# Mutations in a minibinder against a bacterial AraC effector-binding domain-containing protein

The target was a bacterial AraC effector-binding domain-containing protein.

Target sequence: MLEPITITTEELINQRIIYVRFRGSYIEFRKQSRKLFKELFEFATAHNLIIPDETKVLTIYDDNPFITDGKNLRTSVAMTLSDDAKVIESGTICESSISGKFGVGHFELSAAQYGEAWQYMYQEWLFNDQAKPRDAVPFEMYLTEPAKNMRDKSLTDIYIPIL

Starting binder sequence: MEEYLAAMDRDGELVALPLPPSMSDEQVRELHEALIEKARRRLGEEAARAVEEANREFNERMERLYRER

Structure prediction before any mutation:
Amino acid sequence: MLEPITITTEELINQRIIYVRFRGSYIEFRKQSRKLFKELFEFATAHNLIIPDETKVLTIYDDNPFITDGKNLRTSVAMTLSDDAKVIESGTICESSISGKFGVGHFELSAAQYGEAWQYMYQEWLFNDQAKPRDAVPFEMYLTEPAKNMRDKSLTDIYIPIL
Amino acid sequence: MEEYLAAMDRDGELVALPLPPSMSDEQVRELHEALIEKARRRLGEEAARAVEEANREFNERMERLYRER
Repeated sequence: MLEPITITTEELINQRIIYVRFRGSYIEFRKQSRKLFKELFEFATAHNLIIPDETKVLTIYDDNPFITDGKNLRTSVAMTLSDDAKVIESGTICESSISGKFGVGHFELSAAQYGEAWQYMYQEWLFNDQAKPRDAVPFEMYLTEPAKNMRDKSLTDIYIPIL
Repeated sequence: MEEYLAAMDRDGELVALPLPPSMSDEQVRELHEALIEKARRRLGEEAARAVEEANREFNERMERLYRER
């Protein structure tokens, strides 16, 4: 069974992000995701927002597809900003911040292992009384570029909001 | 009433958990079953029945989705 390298508790205090929100089914999100990330990266590059080895890329999931109709699912692609970044929102690019306590699973994943990682965080970690869930949105944070093939792995953190 | 599918004990309340596209239907079902069993163990049969009713509604939606689409 897939297990994290470690699980930590971390608190974010006004971690600034820029993001692009997608509304629609996960099938449609997969078709559009490369375009959304490209749009985000082009904006960040044009405004000198990317800091090598510091800027992190996220995918944020707002909804449960078995509760929320597919056309109304909300998925955001995002990247972190430094505290001194200057951003004027433009087009589909929005700014927000993330605050609060998270259970963070630190994983090394192949492309096929993301589902198991989320299952672990919920079923094996959260459901075993490790923490109480907080009513906020969870996300993936990519520490290295996501693997492009089944043989390669990448470092990915899964953030579960907790009280 | 609106707290179904994958939920957690939060001071005795059920909270719907956002789920990513990478989880398969089988993984989601396993998660849901674990949640129901946790609710039964921790909060008793009344809470477990509430989760199971939400699960029934979820399963009916899934069944329609697979048959119609």

All structures and binding outcomes were computed rather than measured.

## Ala16 to Val, Pro21 to His and Arg61 to Tyr

In the starting binder, Ala16 on strand 2 grazed target Ile67, loop residue Pro21 lay against target Tyr26 and Tyr61, and Arg61 on helix 2 hydrogen-bonded to the backbone of target Phe66. With all three mutated, predicted binding rose sharply, and this variant became the incumbent, the design on which further mutations were made.

The binder shifted, and Val16 met target Pro65 and Phe66. His21 kept both tyrosine contacts, reached target Phe29 and Arg30, and made a backbone hydrogen bond with Arg30 and a hydrogen bond to target Tyr61. The binder's own Tyr61 had no stable contact. This variant alone could not apportion the gain.

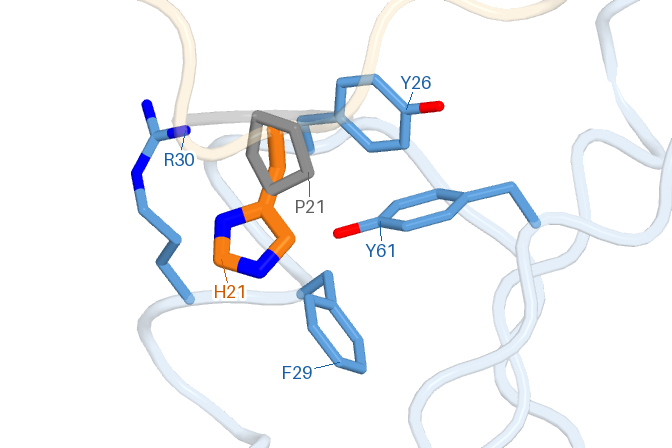
Binder Pro21 to His, with the old side chain in gray, the new one in orange, and target Tyr26, Phe29, Arg30 and Tyr61 in blue. Throughout, dashed lines are the polar contacts of just the one model drawn; the discussion ignores those that don't recur across predictions.

## Arg42 to His

Binder Arg42 on helix 1 formed a salt bridge with target Asp129. Compared with histidine here, the incumbent had the predicted advantage and was retained. His42 made no lasting contact, probably because it was too short and too weakly charged to pair with the carboxylate.

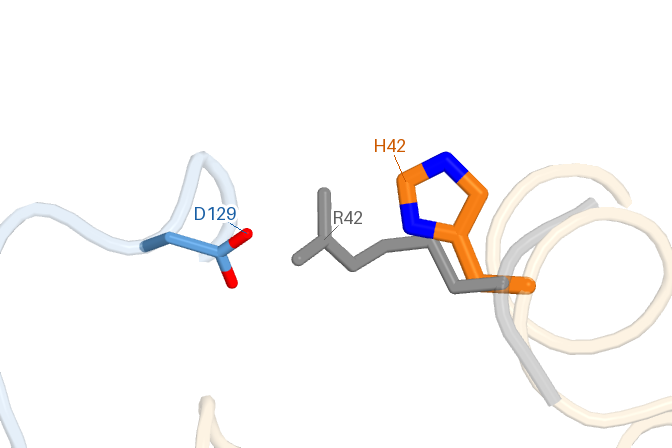
Binder Arg42 to His, shown with target Asp129.

## Val16 to Ala

Binder Val16 rested on target Pro65 and Phe66. Restoring alanine greatly reduced predicted affinity, so valine stayed. Ala16 contacted target Ile67 instead, and the binder moved, recovering several starting contacts while its Ala7 and Asp9 left target Phe127 and Lys132. This isolated Val16 as a contributor to the earlier gain and suggested that its branched, nonpolar side chain helped set the pose.

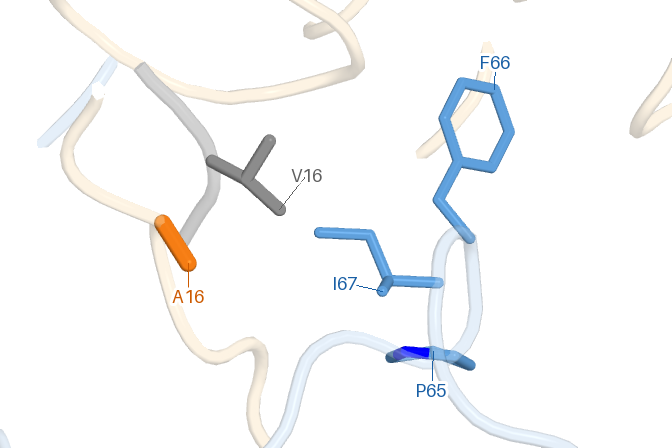
Binder Val16 to Ala, with target Pro65, Phe66 and Ile67.

## Leu43 to Gly

Binder Leu43 on helix 1 had no persistent target contact. Relative to the incumbent, the glycine variant was predicted to bind better, and it was carried forward. Gly43 also stayed off the target. Elsewhere, binder Lys38 gained a salt bridge with target Asp129, while binder Val16 eased away from target Phe66. The benefit was presumably indirect.

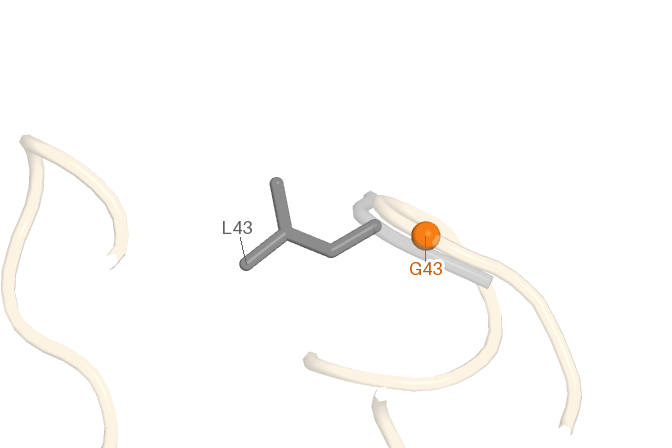
Binder Leu43 to Gly, with no target residue near enough to draw.

## Lys38 to Arg

Binder Lys38 on helix 1 touched target Phe127, hydrogen-bonded to Asn128 and paired with Asp129. The computed verdict on arginine was neutral, and lysine was kept. Arg38 exchanged those contacts for a hydrogen bond to the backbone of target Gln123, suggesting that a long, basic side chain had more than one useful placement here.

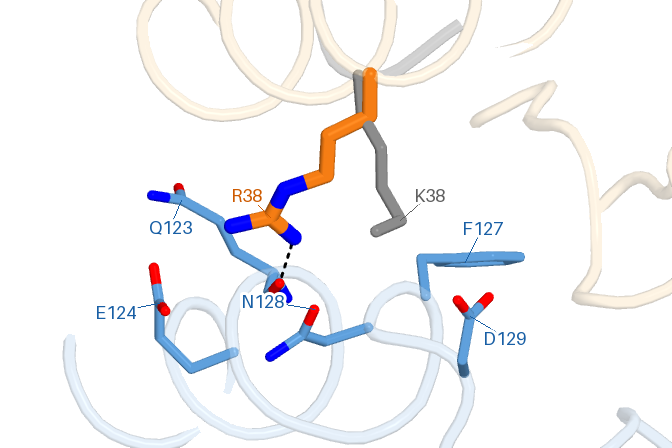
Binder Lys38 to Arg, with target Gln123, Phe127, Asn128 and Asp129.

## Ala7 to Pro

Binder Ala7 on strand 1 sat against target Phe127. When proline was tried, modelled binding dropped steeply, and the incumbent stood. Pro7 lost the contact, the pose changed, and binder Asp9 separated from target Lys132 and Pro133. Proline lacks an amide hydrogen and restricts the backbone, so it probably distorted the strand.

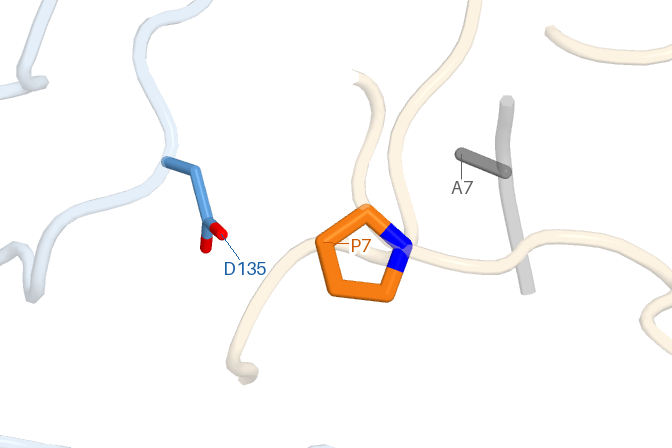
Binder Ala7 to Pro near target Asp135, with the old binder overlaid on the new pose.

## Met23 to Gln

Binder loop residue Met23 lay across target Gly115, Trp118 and Gln119. Against glutamine, the incumbent held a large predicted advantage and remained in place. Gln23 found no stable partner, and in the altered pose binder His21 left target Tyr26 and Phe29. Although similar in length, the polar amide apparently could not replace methionine against the tryptophan.

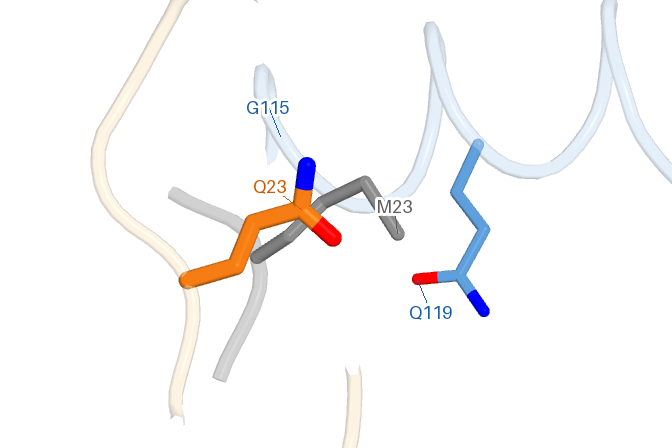
Binder Met23 to Gln near target Gly115 and Gln119, with the old binder overlaid on the new pose.

## Pro18 to Val, Leu19 to Trp and Tyr66 to Asp

Binder Pro18 on strand 2 contacted target Tyr61 and Pro138 and made a backbone hydrogen bond with Tyr122. In the adjoining binder loop, Leu19 made one with target Tyr26, while binder Tyr66 on helix 2 touched target Gly70, Lys71 and Arg74. Together, the substitutions greatly reduced predicted affinity and were discarded.

The variant could not be placed reliably on the target. Lost proline rigidity or crowding by tryptophan may have contributed, but no mutation was tested alone.

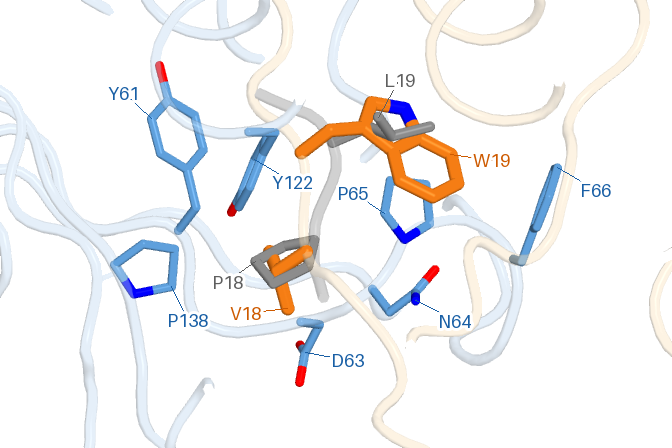
Binder Pro18 to Val and Leu19 to Trp, with target residues including Tyr61, Phe66, Tyr122 and Pro138.

## Met8 to Val, His21 to Pro and Arg41 to Glu

Binder Met8 on strand 1 brushed target Phe127, binder His21 engaged target Tyr26, Phe29, Arg30 and Tyr61, and binder Arg41 on helix 1 had no regular partner. Relative to the incumbent, the variant was expected to bind worse and was not kept.

Val8 and Glu41 made no stable contacts. Pro21 still touched target Tyr26, Arg30 and Tyr61 but lacked the Phe29 contact and both hydrogen bonds. That loss was a plausible cause, although the other mutations could not be excluded.

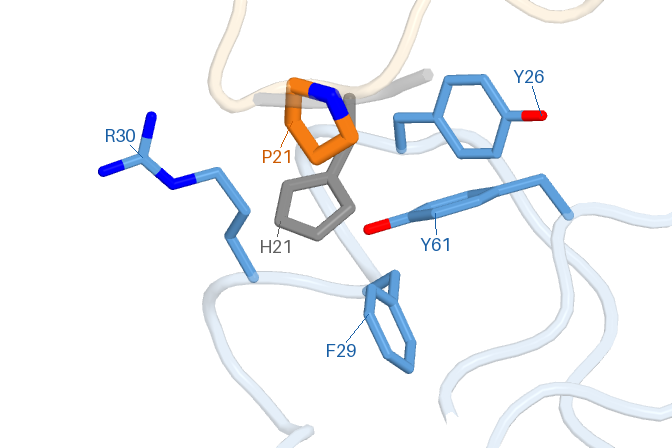
Binder His21 to Pro, with target Tyr26, Phe29, Arg30 and Tyr61.

## Pro20 to Met, His21 to Tyr and Arg69 to Tyr

Binder loop residue Pro20 nestled against target Tyr61 and Trp118, next to binder His21 and its hydrogen bonds to target Arg30 and Tyr61. The binder's terminal Arg69 had no settled contact. With the three mutations, predicted binding fell sharply, and the incumbent was unchanged. No dependable pose emerged. Two larger side chains may have overfilled the loop's site, but their effects could not be separated here.

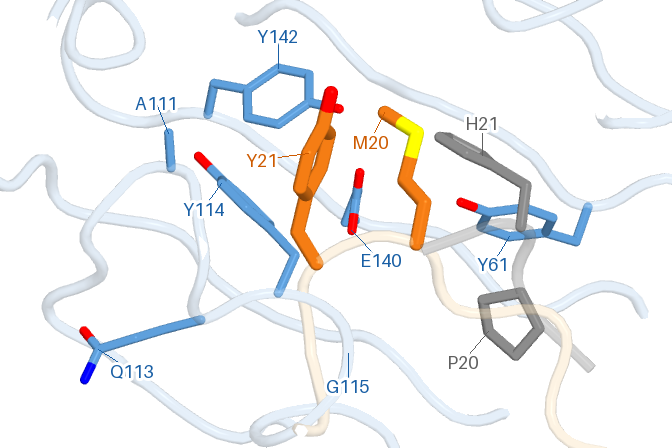
Binder His21 to Tyr and Pro20 to Met, overlaid on the earlier pose, with target residues including Tyr61, Tyr114, Glu140 and Tyr142.

## Met1 to Tyr

The binder's N-terminal Met1 only skimmed target Ile27. In the computed comparison with tyrosine, the incumbent prevailed by a wide margin. Tyr1 made no lasting contact, and the binder shifted, pulling its Ala7 and Asp9 away from target Phe127, Lys132 and Pro133. The contacts at position 1 did not explain so large an effect.

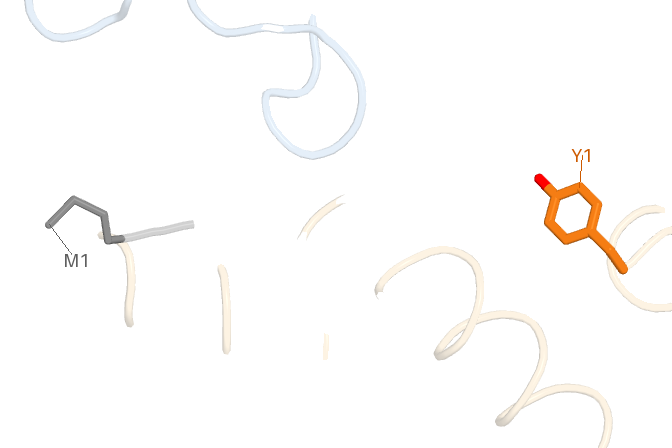
Binder Met1 to Tyr, with the old binder overlaid on the new pose and no target residue within drawing range.

## Pro20 to Met

Binder Pro20, against target Tyr61 and Trp118, was next mutated alone. Methionine severely reduced predicted affinity and was rejected. Again the complex had no reliable arrangement, so this mutation sufficed for a loss like that of the triple variant containing it. The compact proline ring probably both fitted the aromatic pair and held the loop in shape.

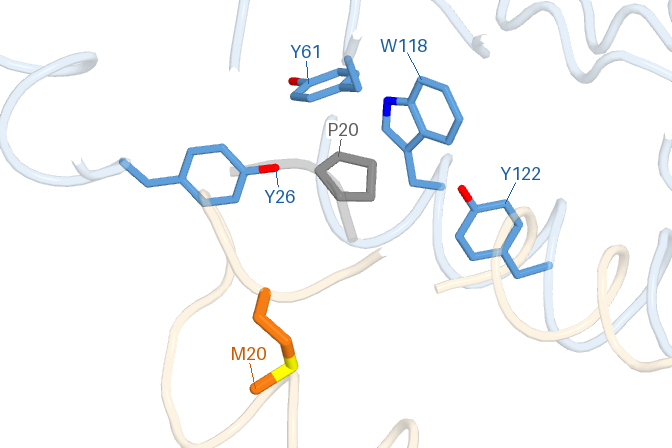
Binder Pro20 to Met, overlaid on the earlier pose, with target Tyr26, Tyr61, Trp118 and Tyr122.

## Tyr66 to Ser

Binder Tyr66 leaned on target Gly70, Lys71 and Arg74. Relative to the incumbent, the serine variant was predicted to bind about equally and was not adopted. Ser66 touched target Asp69 instead, implying that the aromatic ring was dispensable at this end of helix 2.

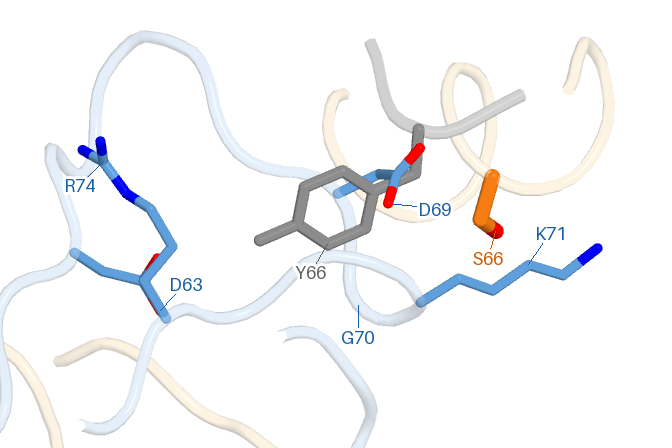
Binder Tyr66 to Ser, with target Asp69, Gly70, Lys71 and Arg74.

## Arg10 to Lys

Binder loop residue Arg10 contacted target Asp129 and Ala131. The modelled verdict on lysine was neutral, so arginine remained. Lys10 preserved both contacts and added target Lys132, consistent with either long, positive side chain suiting this position.

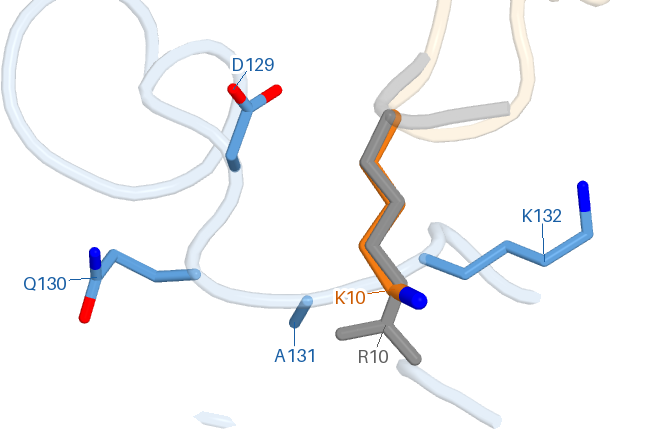
Binder Arg10 to Lys, with target Asp129, Gln130, Ala131 and Lys132.

## His21 to Ala

Binder His21 sat among target Tyr26, Phe29, Arg30 and Tyr61. When alanine was tried, predicted binding dropped greatly, and histidine was retained. Ala21 kept only the contact with target Tyr26 and the backbone hydrogen bond with Arg30. The imidazole thus appeared to matter by filling this aromatic site and hydrogen-bonding to target Tyr61.

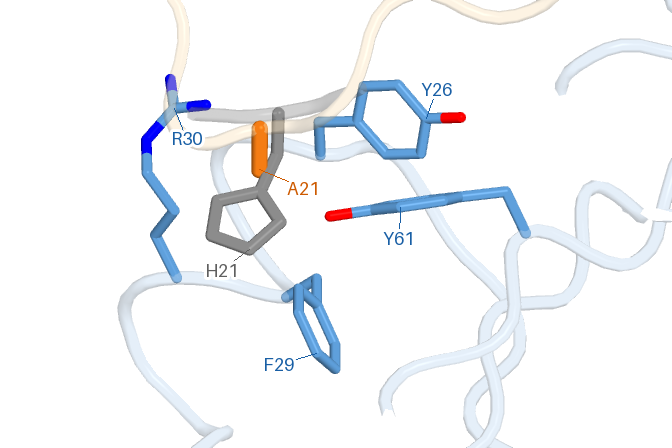
Binder His21 to Ala, with target Tyr26, Phe29, Arg30 and Tyr61.

## Met8 to Tyr

Binder Met8 made only glancing contact with target Phe127. The tyrosine variant tied with the incumbent in predicted binding and was set aside. Tyr8 was just as marginally engaged, which probably explained why its ring added nothing.

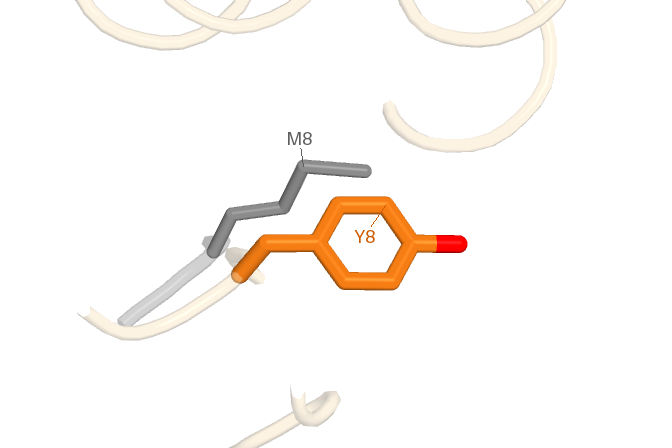
Binder Met8 to Tyr, with no target residue close enough to show.

## Phe58 to Leu

Binder Phe58 on helix 2 had touched target Phe66 in the starting design but had no consistent contact in the incumbent. The leucine substitution enhanced predicted affinity, making this variant the incumbent. Leu58 met target Phe66, and binder Tyr4 gained contact with target Pro65. The smaller hydrophobic side chain may have fitted this target loop more easily.

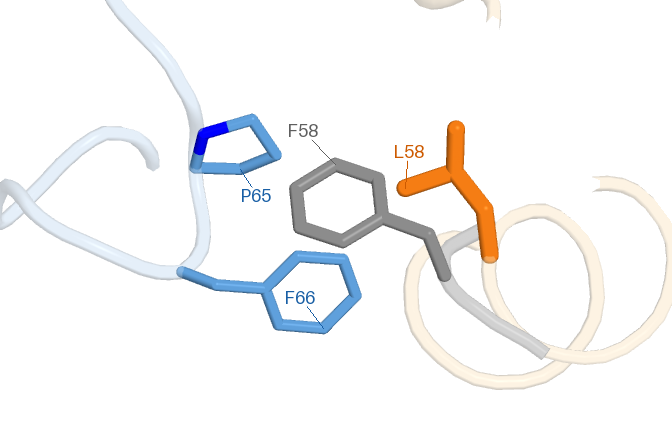
Binder Phe58 to Leu, with target Pro65 and Phe66.

## Leu31 to Ser

Binder Leu31 on helix 1 pressed against target Tyr122 and Gln123. Relative to the incumbent, the serine variant was predicted to bind far worse and was dropped. Ser31 hydrogen-bonded to target Gln123, but the pose moved and binder Glu3 lost target Tyr26 and Arg74. The new polar bonds apparently did not compensate for leucine's nonpolar bulk.

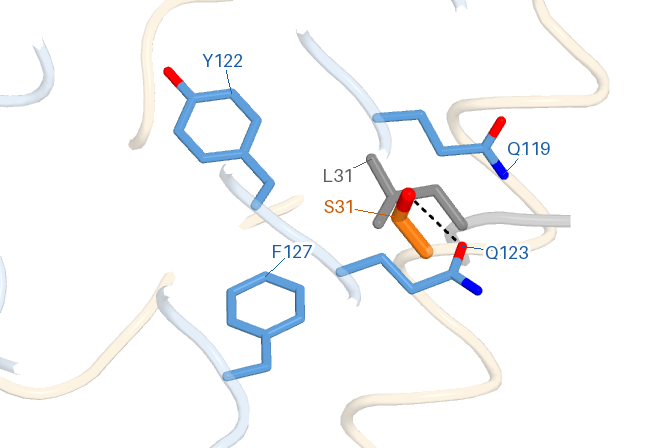
Binder Leu31 to Ser, with target Gln119, Tyr122, Gln123 and Phe127.

## Val16 to Ile

By this stage, binder Val16 touched target Pro65 and Phe66 only lightly. The computed verdict on isoleucine was neutral, and valine stayed. Ile16 contacted both more fully, which suggested that valine already supplied the bulk that alanine lacked.

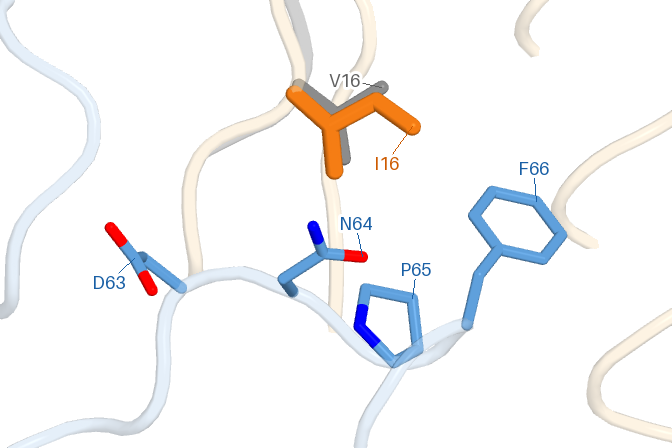
Binder Val16 to Ile, with target Asp63, Asn64, Pro65 and Phe66.

## The final design

The best design carried Ala16 to Val, Pro21 to His, Leu43 to Gly, Phe58 to Leu and Arg61 to Tyr. It was predicted to bind far better than the start, with a confidently modelled interface in which binder Leu58 and Tyr61 both contacted target Phe66.

Final binder sequence: MEEYLAAMDRDGELVVLPLPHSMSDEQVRELHEALIEKARRRGGEEAARAVEEANRELNEYMERLYRER

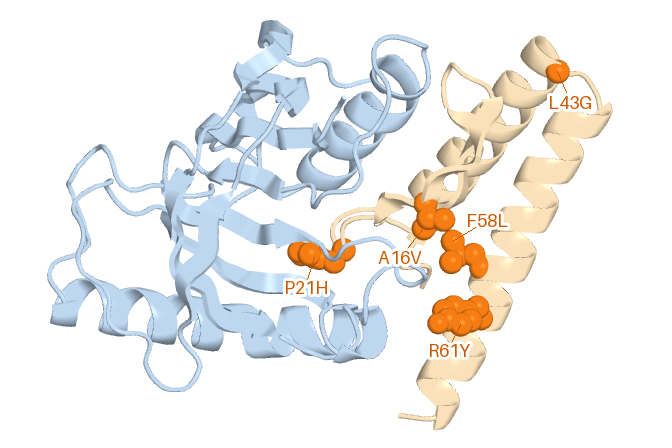
The final complex, with the target in pale blue, the binder in pale orange and side chains differing from the start as orange spheres.

## What the predictions favored

The predictions favored a binder loop closely matched to the target's aromatic residues: compact Pro20 against target Tyr61 and Trp118, His21 offering a ring and a hydrogen bond to target Tyr61, and nonpolar Met23 over target Trp118. They also favored aliphatic side chains nearby, namely valine or isoleucine at binder position 16 and leucine at 58 by target Pro65 and Phe66, and leucine at 31 against target Tyr122. Arginine was preferred to histidine at binder position 42, opposite target Asp129. Glycine at binder position 43 and methionine at 1 were preferred for reasons their own contacts left unclear.

Exchanges between lysine and arginine at binder positions 10 and 38 were tolerated, as were tyrosine at 8 and serine at 66. The predictions argued against proline at binder position 7, methionine at 20, alanine at 16 or 21, and polar replacements at 23 or 31. Several of these displaced the whole binder, so preserving the pose appeared to matter more than adding an isolated contact.